This site on the target, a pentapeptide repeat-containing protein from Gloeobacterales, poses a mixed chemical problem. Greasy helix residues, among them F12, F16, L31 and L57, lie beside the charged R15 and R62, and next to them run loops with polar groups and exposed backbone. A binder has to cover the first without neglecting the second. The starting point was a nanobody, whose three variable loops (CDR1, CDR2 and CDR3) do most of the reaching. Structures and outcomes here are all computed, not measured: every effect described rests on how a structure prediction model scored the interface.

Target: MQQPLAFDVRAFAARFLAQPAPDRLRTLQQLGLSRYSLFLTQMALTPANIVVAARFLGNPDRVKFPDLRGVELAGLDLSGVNWIRGDLSSADLHHCKLIRADLLFVRFDRANLSGADLGGATLNETRWSGTLVDGCHFGTGHGLTAAQRYDLQARGGQFAKGDFANAQP
Starting nanobody: QVKLQESGGGLVQPGGSLRLSCASSVPLSSFVAFGWYRQAPGKQRELVAGILGKSFTVYADSVKGRFTISRDDAKNTVFLQMNSLTTEDTAVYYCNAYKMVGDKEENYWGQGTQVTVSS

Residues are numbered sequentially along each chain, not by an antibody scheme.

The first variant joined V58I in CDR2 with G102R in CDR3. Its predicted affinity was higher, so both changes were carried forward. Binder V58 had lain against the target's F12 and R15; I58 kept both and added A11, plausibly because isoleucine is slightly larger and just as greasy. G102 had only grazed N59 and R62, and R102 made no lasting contact. L52 lost its contact with L31. The two changes were not tested apart, so neither can claim the gain.

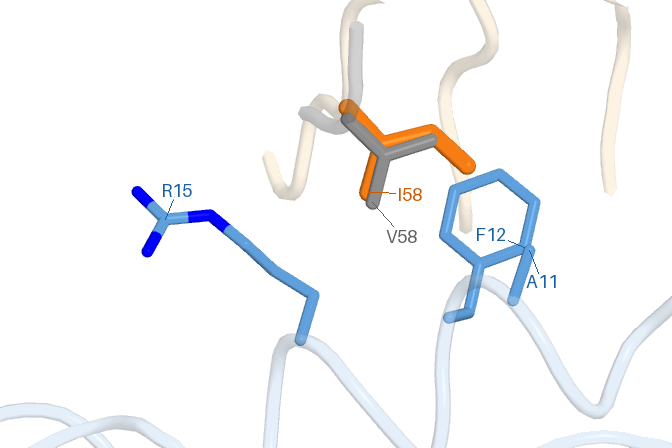
Binder change V58I beside target residues A11, F12 and R15, with the old side chain gray, the new one orange and the target blue. The close-ups each come from a single predicted structure, whose polar contacts are dashed; the text counts only contacts that most of the models share.

K99R+D103G came next, both in CDR3. Predicted affinity was essentially unchanged, and the best design so far stayed as it was. Residue 99 touched nothing on the target as either lysine or arginine. D103 had brushed N59, and G103 did not hold even that. With so little contact at stake before or after, a flat result is unsurprising.

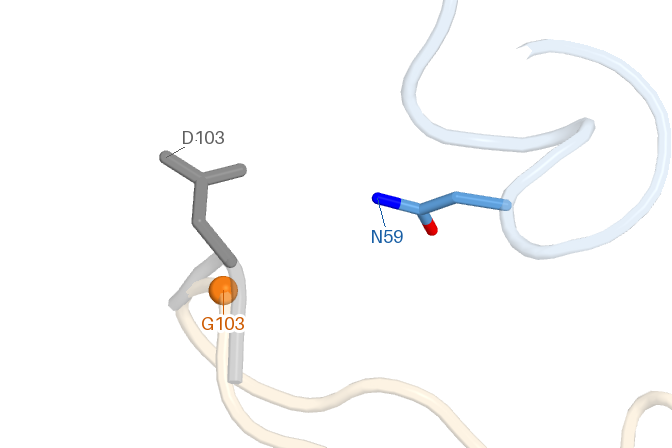
Binder change D103G near target residue N59.

The next variant carried four changes, G50P+F56Y in CDR2 and Y98G+M100R in CDR3. Predicted binding was far weaker, and none was kept. In the best design so far, F56 sat among F12, R15, F16, Q19 and T27, while Y98 lay against F7, V9 and G58 and its side chain hydrogen-bonded to the backbone of G58. M100 covered N59, and G50 skimmed F12. The model could no longer place the variant with confidence, so its new contacts cannot be read. Y98G alone strips away a large aromatic side chain, a likely contributor, but four changes together leave the blame unassigned.

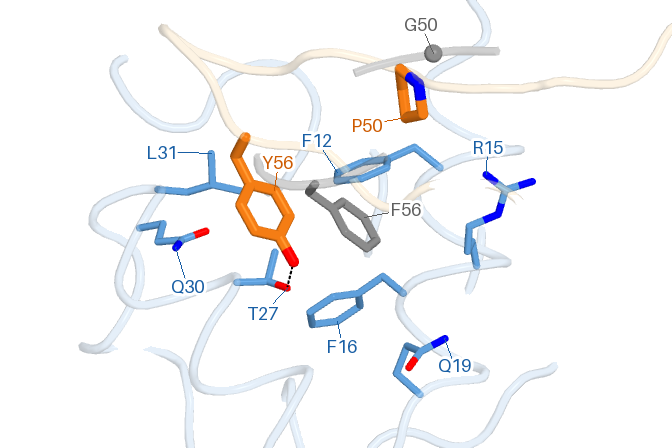
Binder changes F56Y and G50P near target residues F12, R15, F16, Q19, T27, Q30 and L31.

L52I+S55H altered two neighbors in CDR2. The model put predicted affinity much lower, and the best design so far stood. L52 had been resting on F12 and L57, and S55 had hydrogen-bonded to Q30. Isoleucine is as greasy as leucine but branches closer to the backbone, and histidine is much bulkier than serine; either might fit badly. The variant's placement was too uncertain to show which mattered.

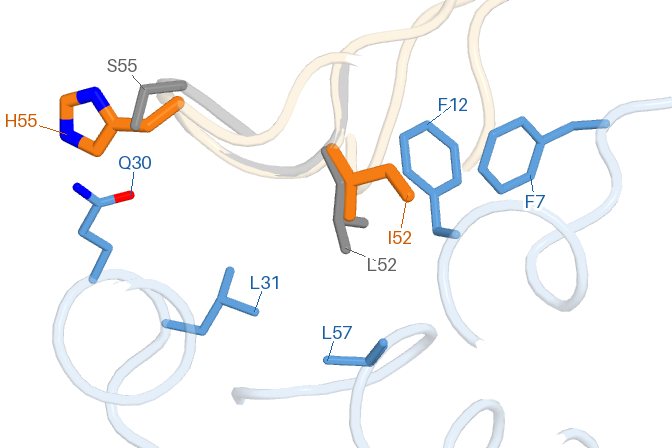
Binder changes L52I and S55H, laid onto the earlier design's pose, near target residues F7, F12, Q30, L31 and L57.

A33I in CDR1, G50L+F56T in CDR2 and M100E in CDR3 were then tried together. Predicted binding became far weaker, and the variant was set aside. A33 had touched F7 and F12, G50 had skimmed F12, and M100 had covered N59. F56T replaced the broad aromatic ring among F12, R15, F16, Q19 and T27 with a small, partly polar side chain, which probably gave up greasy contact. No dependable arrangement emerged, and the share of each change is unknown.

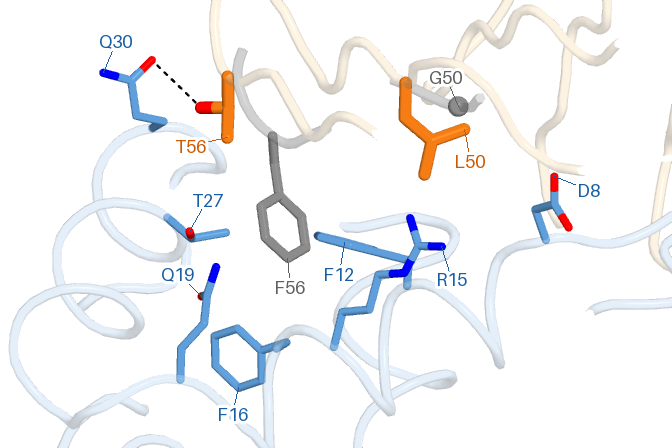
Binder changes F56T and G50L near target residues D8, F12, R15, F16, Q19, T27 and Q30.

A smaller combination, F56Y+M100E, again paired CDR2 with CDR3. It too was predicted to bind far more weakly, and the best design so far did not change. Tyrosine keeps the ring of F56 but adds a hydroxyl, which may be poorly accommodated between F12 and F16. M100E put a negative charge where a greasy side chain had covered N59. The pair was not separated, and the model gave no trustworthy pose from which to judge them.

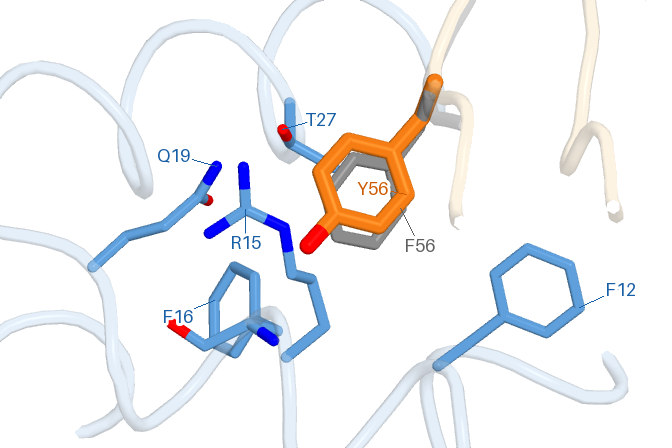
Binder change F56Y, laid onto the earlier design's pose, near target residues F12, R15, F16, Q19 and T27.

L52V+I58L made two apparently gentle swaps in CDR2, one greasy side chain for another. Predicted affinity dropped sharply, and neither was kept. L52 had covered F12 and L57, and I58 had covered A11, F12 and R15. Since greasiness was largely preserved, shape is the likelier problem: valine is shorter than leucine, and leucine branches differently from isoleucine. Here too the predicted placement was unreliable, so the effects remain tangled.

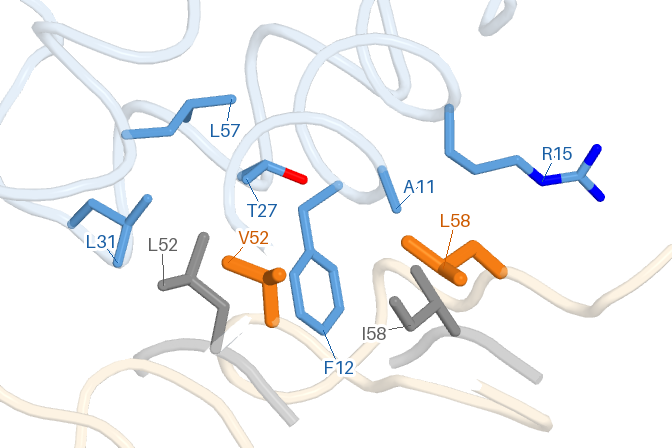
Binder changes L52V and I58L near target residues A11, F12, R15, T27, L31 and L57.

V32R in CDR1 was combined with M100V, R102G and D103G in CDR3. Predicted binding was stronger, and this became the best design so far. V32 had only lain against P60; R32 kept that contact while its side chain hydrogen-bonded to the backbone of L57 and G58. V100 still covered N59, and G102, like R102, made no steady contact. The backbone of G103 now hydrogen-bonded to N59, and L52 regained L31. The new polar contacts offer a reasonable explanation, though four changes share the credit.

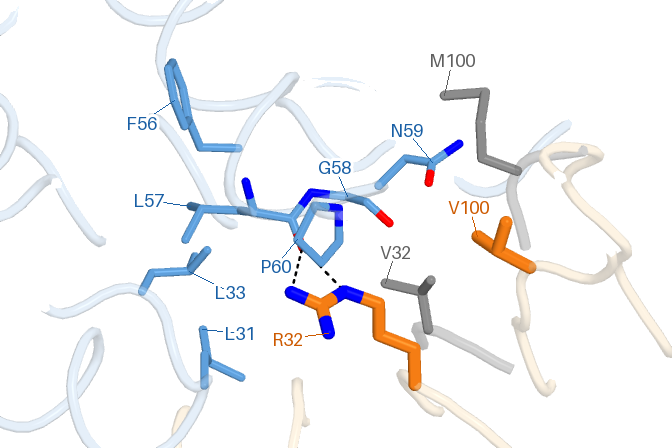
Binder changes V32R and M100V near target residues L31, L33, F56, L57, G58, N59 and P60.

With glycine now at 103, I51Y+G103F tested larger aromatic residues in CDR2 and CDR3. The predicted affinity was far lower, and the variant was dropped. Y51 grazed F12 just as I51 had. F103, however, had no steady contact, so the backbone hydrogen bond from G103 to N59 was gone, and R32 lost its bond to the backbone of L57. Bulk at 103 may have kept the loop from N59, although I51Y could also have contributed.

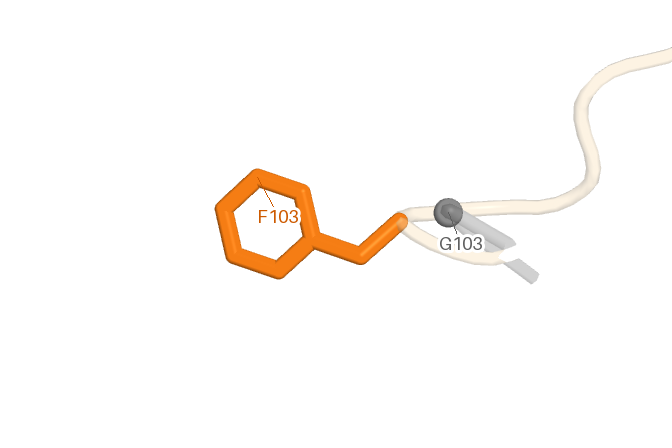
Binder change G103F, with the old binder laid onto the new pose and no target residue close enough to be drawn.

R32H, K54T, I58F and Y98V spread changes across all three CDRs. Predicted binding was much weaker, and the best design so far was retained. R32 had bonded to the backbone of L57 and G58, I58 had covered A11, F12 and R15, and Y98 had rested on F7 while bonding to the backbone of G58. K54 had no steady contact to lose. Valine at 98 cannot make a side-chain hydrogen bond, one plausible cost among several. The model found no pose it could support.

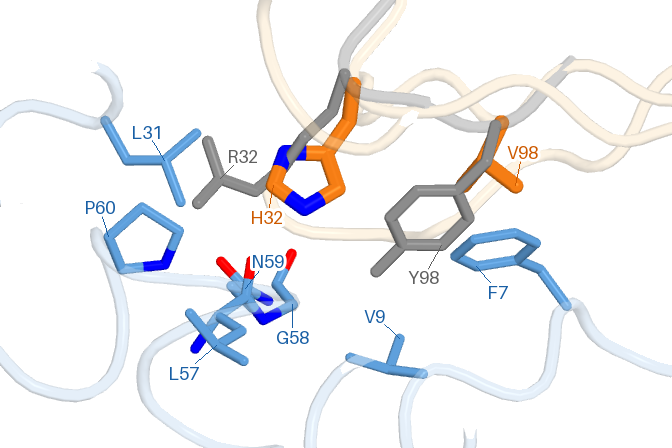
Binder changes R32H and Y98V, laid onto the earlier design's pose, near target residues F7, V9, L31, L57, G58, N59 and P60.

A33G stood alone, in CDR1. Its predicted affinity was higher, and G33 was carried forward. A33 had rested on F7, which G33 merely grazed, so the benefit did not come from more contact at 33 itself. Instead, the side chain of Y37 hydrogen-bonded to the backbone of D8, L52 reached F7, and Y98 regained V9. Removing a methyl group may have let these neighbors settle closer.

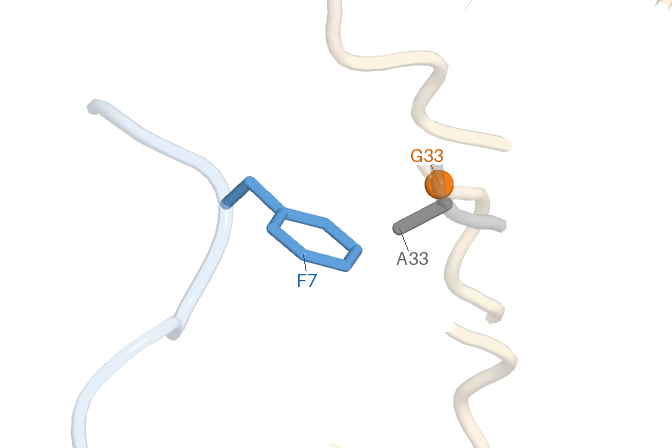
Binder change A33G beside target residue F7.

G35D in CDR1 was joined by G50K, I51A and I58L in CDR2. Predicted affinity fell steeply, and all four were discarded. G35 had skimmed F7, G50 had skimmed F12, and I51 had lightly touched both, while I58 covered A11, F12 and R15. Placing charged aspartate and lysine beside aromatic residues is a likely penalty, but the variant had no settled pose, and the changes cannot be ranked.

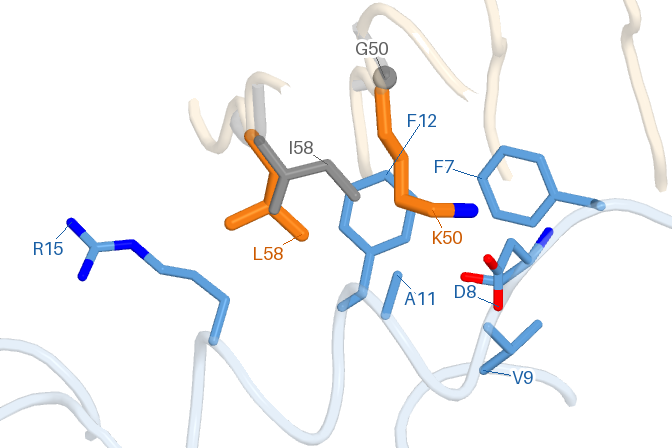
Binder changes I58L and G50K, laid onto the earlier design's pose, near target residues F7, D8, V9, A11, F12 and R15.

L52A+F56S trimmed two large greasy side chains in CDR2. Binding was predicted to be far weaker, and the best design so far remained in place. L52 had covered F7, F12, L31 and L57; F56 had covered F12, R15, F16 and T27. Alanine and serine are much smaller, so lost greasy coverage is the natural inference. The model was left unsure how the variant would sit.

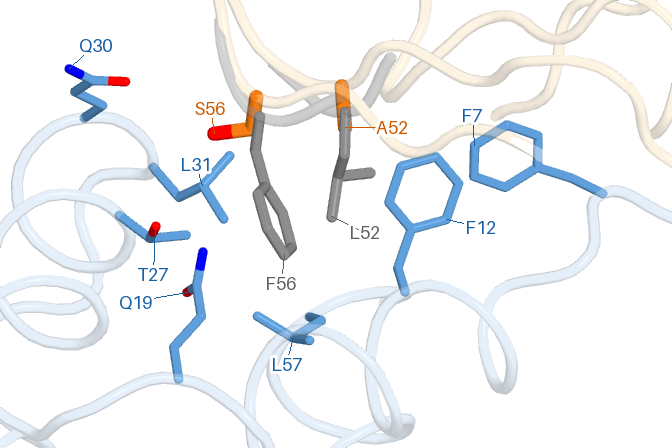
Binder changes F56S and L52A, laid onto the earlier design's pose, near target residues F7, F12, Q19, T27, Q30, L31 and L57.

L52F, a single change, kept position 52 greasy but made it aromatic. Predicted binding was weaker, though without the collapse seen in the previous variant, and L52 stayed. F52 touched the same F7, F12, L31 and L57. W109 even gained contact with L5, including a hydrogen bond to its backbone, while R45 lost P4. These contacts do not clearly explain the decline; the bulkier ring may simply fit less comfortably.

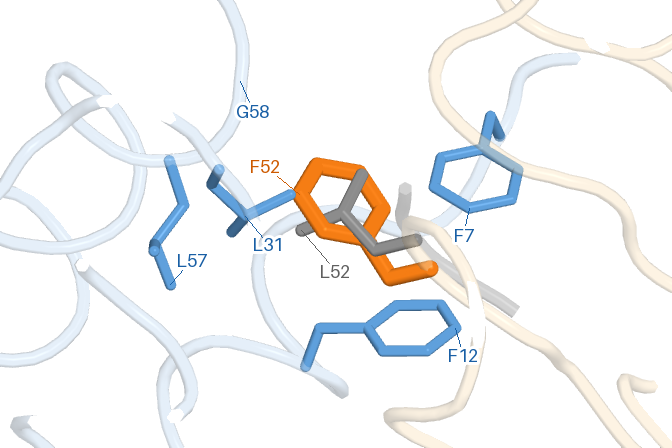
Binder change L52F near target residues F7, F12, L31, L57 and G58.

K54V+I58L in CDR2 was combined with G103D+N107S in CDR3. Predicted affinity decreased, and the best design so far was unchanged. Position 54 stayed free of steady contact, and L58 held the same A11, F12 and R15 as I58. Changes were clearer in CDR3. The backbone of G103 had bonded to N59 and R62, but D103 only grazed R62. The side chain of N107 had bonded to the backbone of F7, a link the shorter S107 did not keep. Those lost hydrogen bonds probably mattered, though the four changes were not separated.

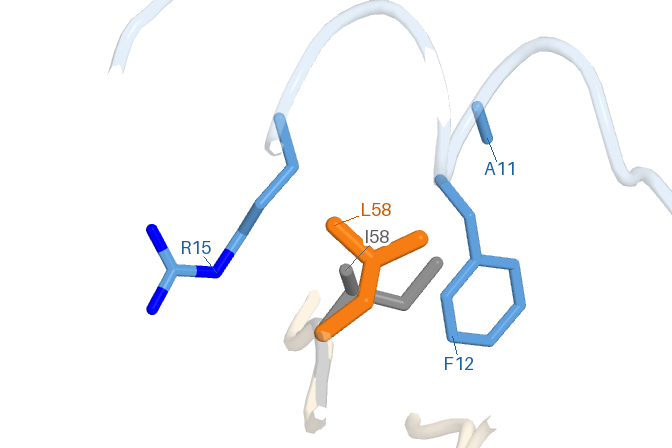
Binder change I58L near target residues A11, F12 and R15.

The overall best is therefore the design that carried A33G, along with V32R, V58I, M100V and D103G relative to the start. Its predicted binding is far stronger than the starting nanobody's, and the model is confident of its interface.

Final nanobody: QVKLQESGGGLVQPGGSLRLSCASSVPLSSFRGFGWYRQAPGKQRELVAGILGKSFTIYADSVKGRFTISRDDAKNTVFLQMNSLTTEDTAVYYCNAYKVVGGKEENYWGQGTQVTVSS

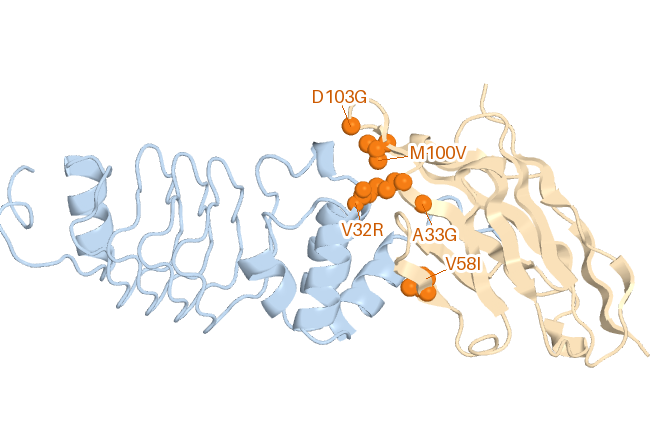
The whole final complex, with the target pale blue, the binder pale orange and the side chains that differ from the start shown as orange spheres.

What this target wants, as far as the predictions go, is a greasy CDR2 framed by well-placed polar contacts. They favor leucine at 52, over F7, F12, L31 and L57: phenylalanine was worse on its own, and isoleucine, valine and alanine all fared badly in combinations. They favor phenylalanine at 56, among F12, R15, F16 and T27, since tyrosine, threonine and serine appeared only in much weaker variants, always with other changes. Isoleucine suits 58; leucine never appeared in a better variant there, but was never tested alone.

Around that core, arginine at 32 can reach the backbone near L57 and G58, tyrosine at 98 can cover F7 and bond to G58, and asparagine at 107 can hold the backbone of F7. Small residues look useful where the chains run close: glycine at 33 is the best supported, having been tested alone, while glycine at 50 and 103 is favored with more doubt. At 100, methionine or valine was tolerated over N59, whereas charged replacements came only in much weaker combinations. The predictions advise against shrinking the greasy core, adding bulk or charge at the tight glycines, and giving up side chains that bond to the target's backbone.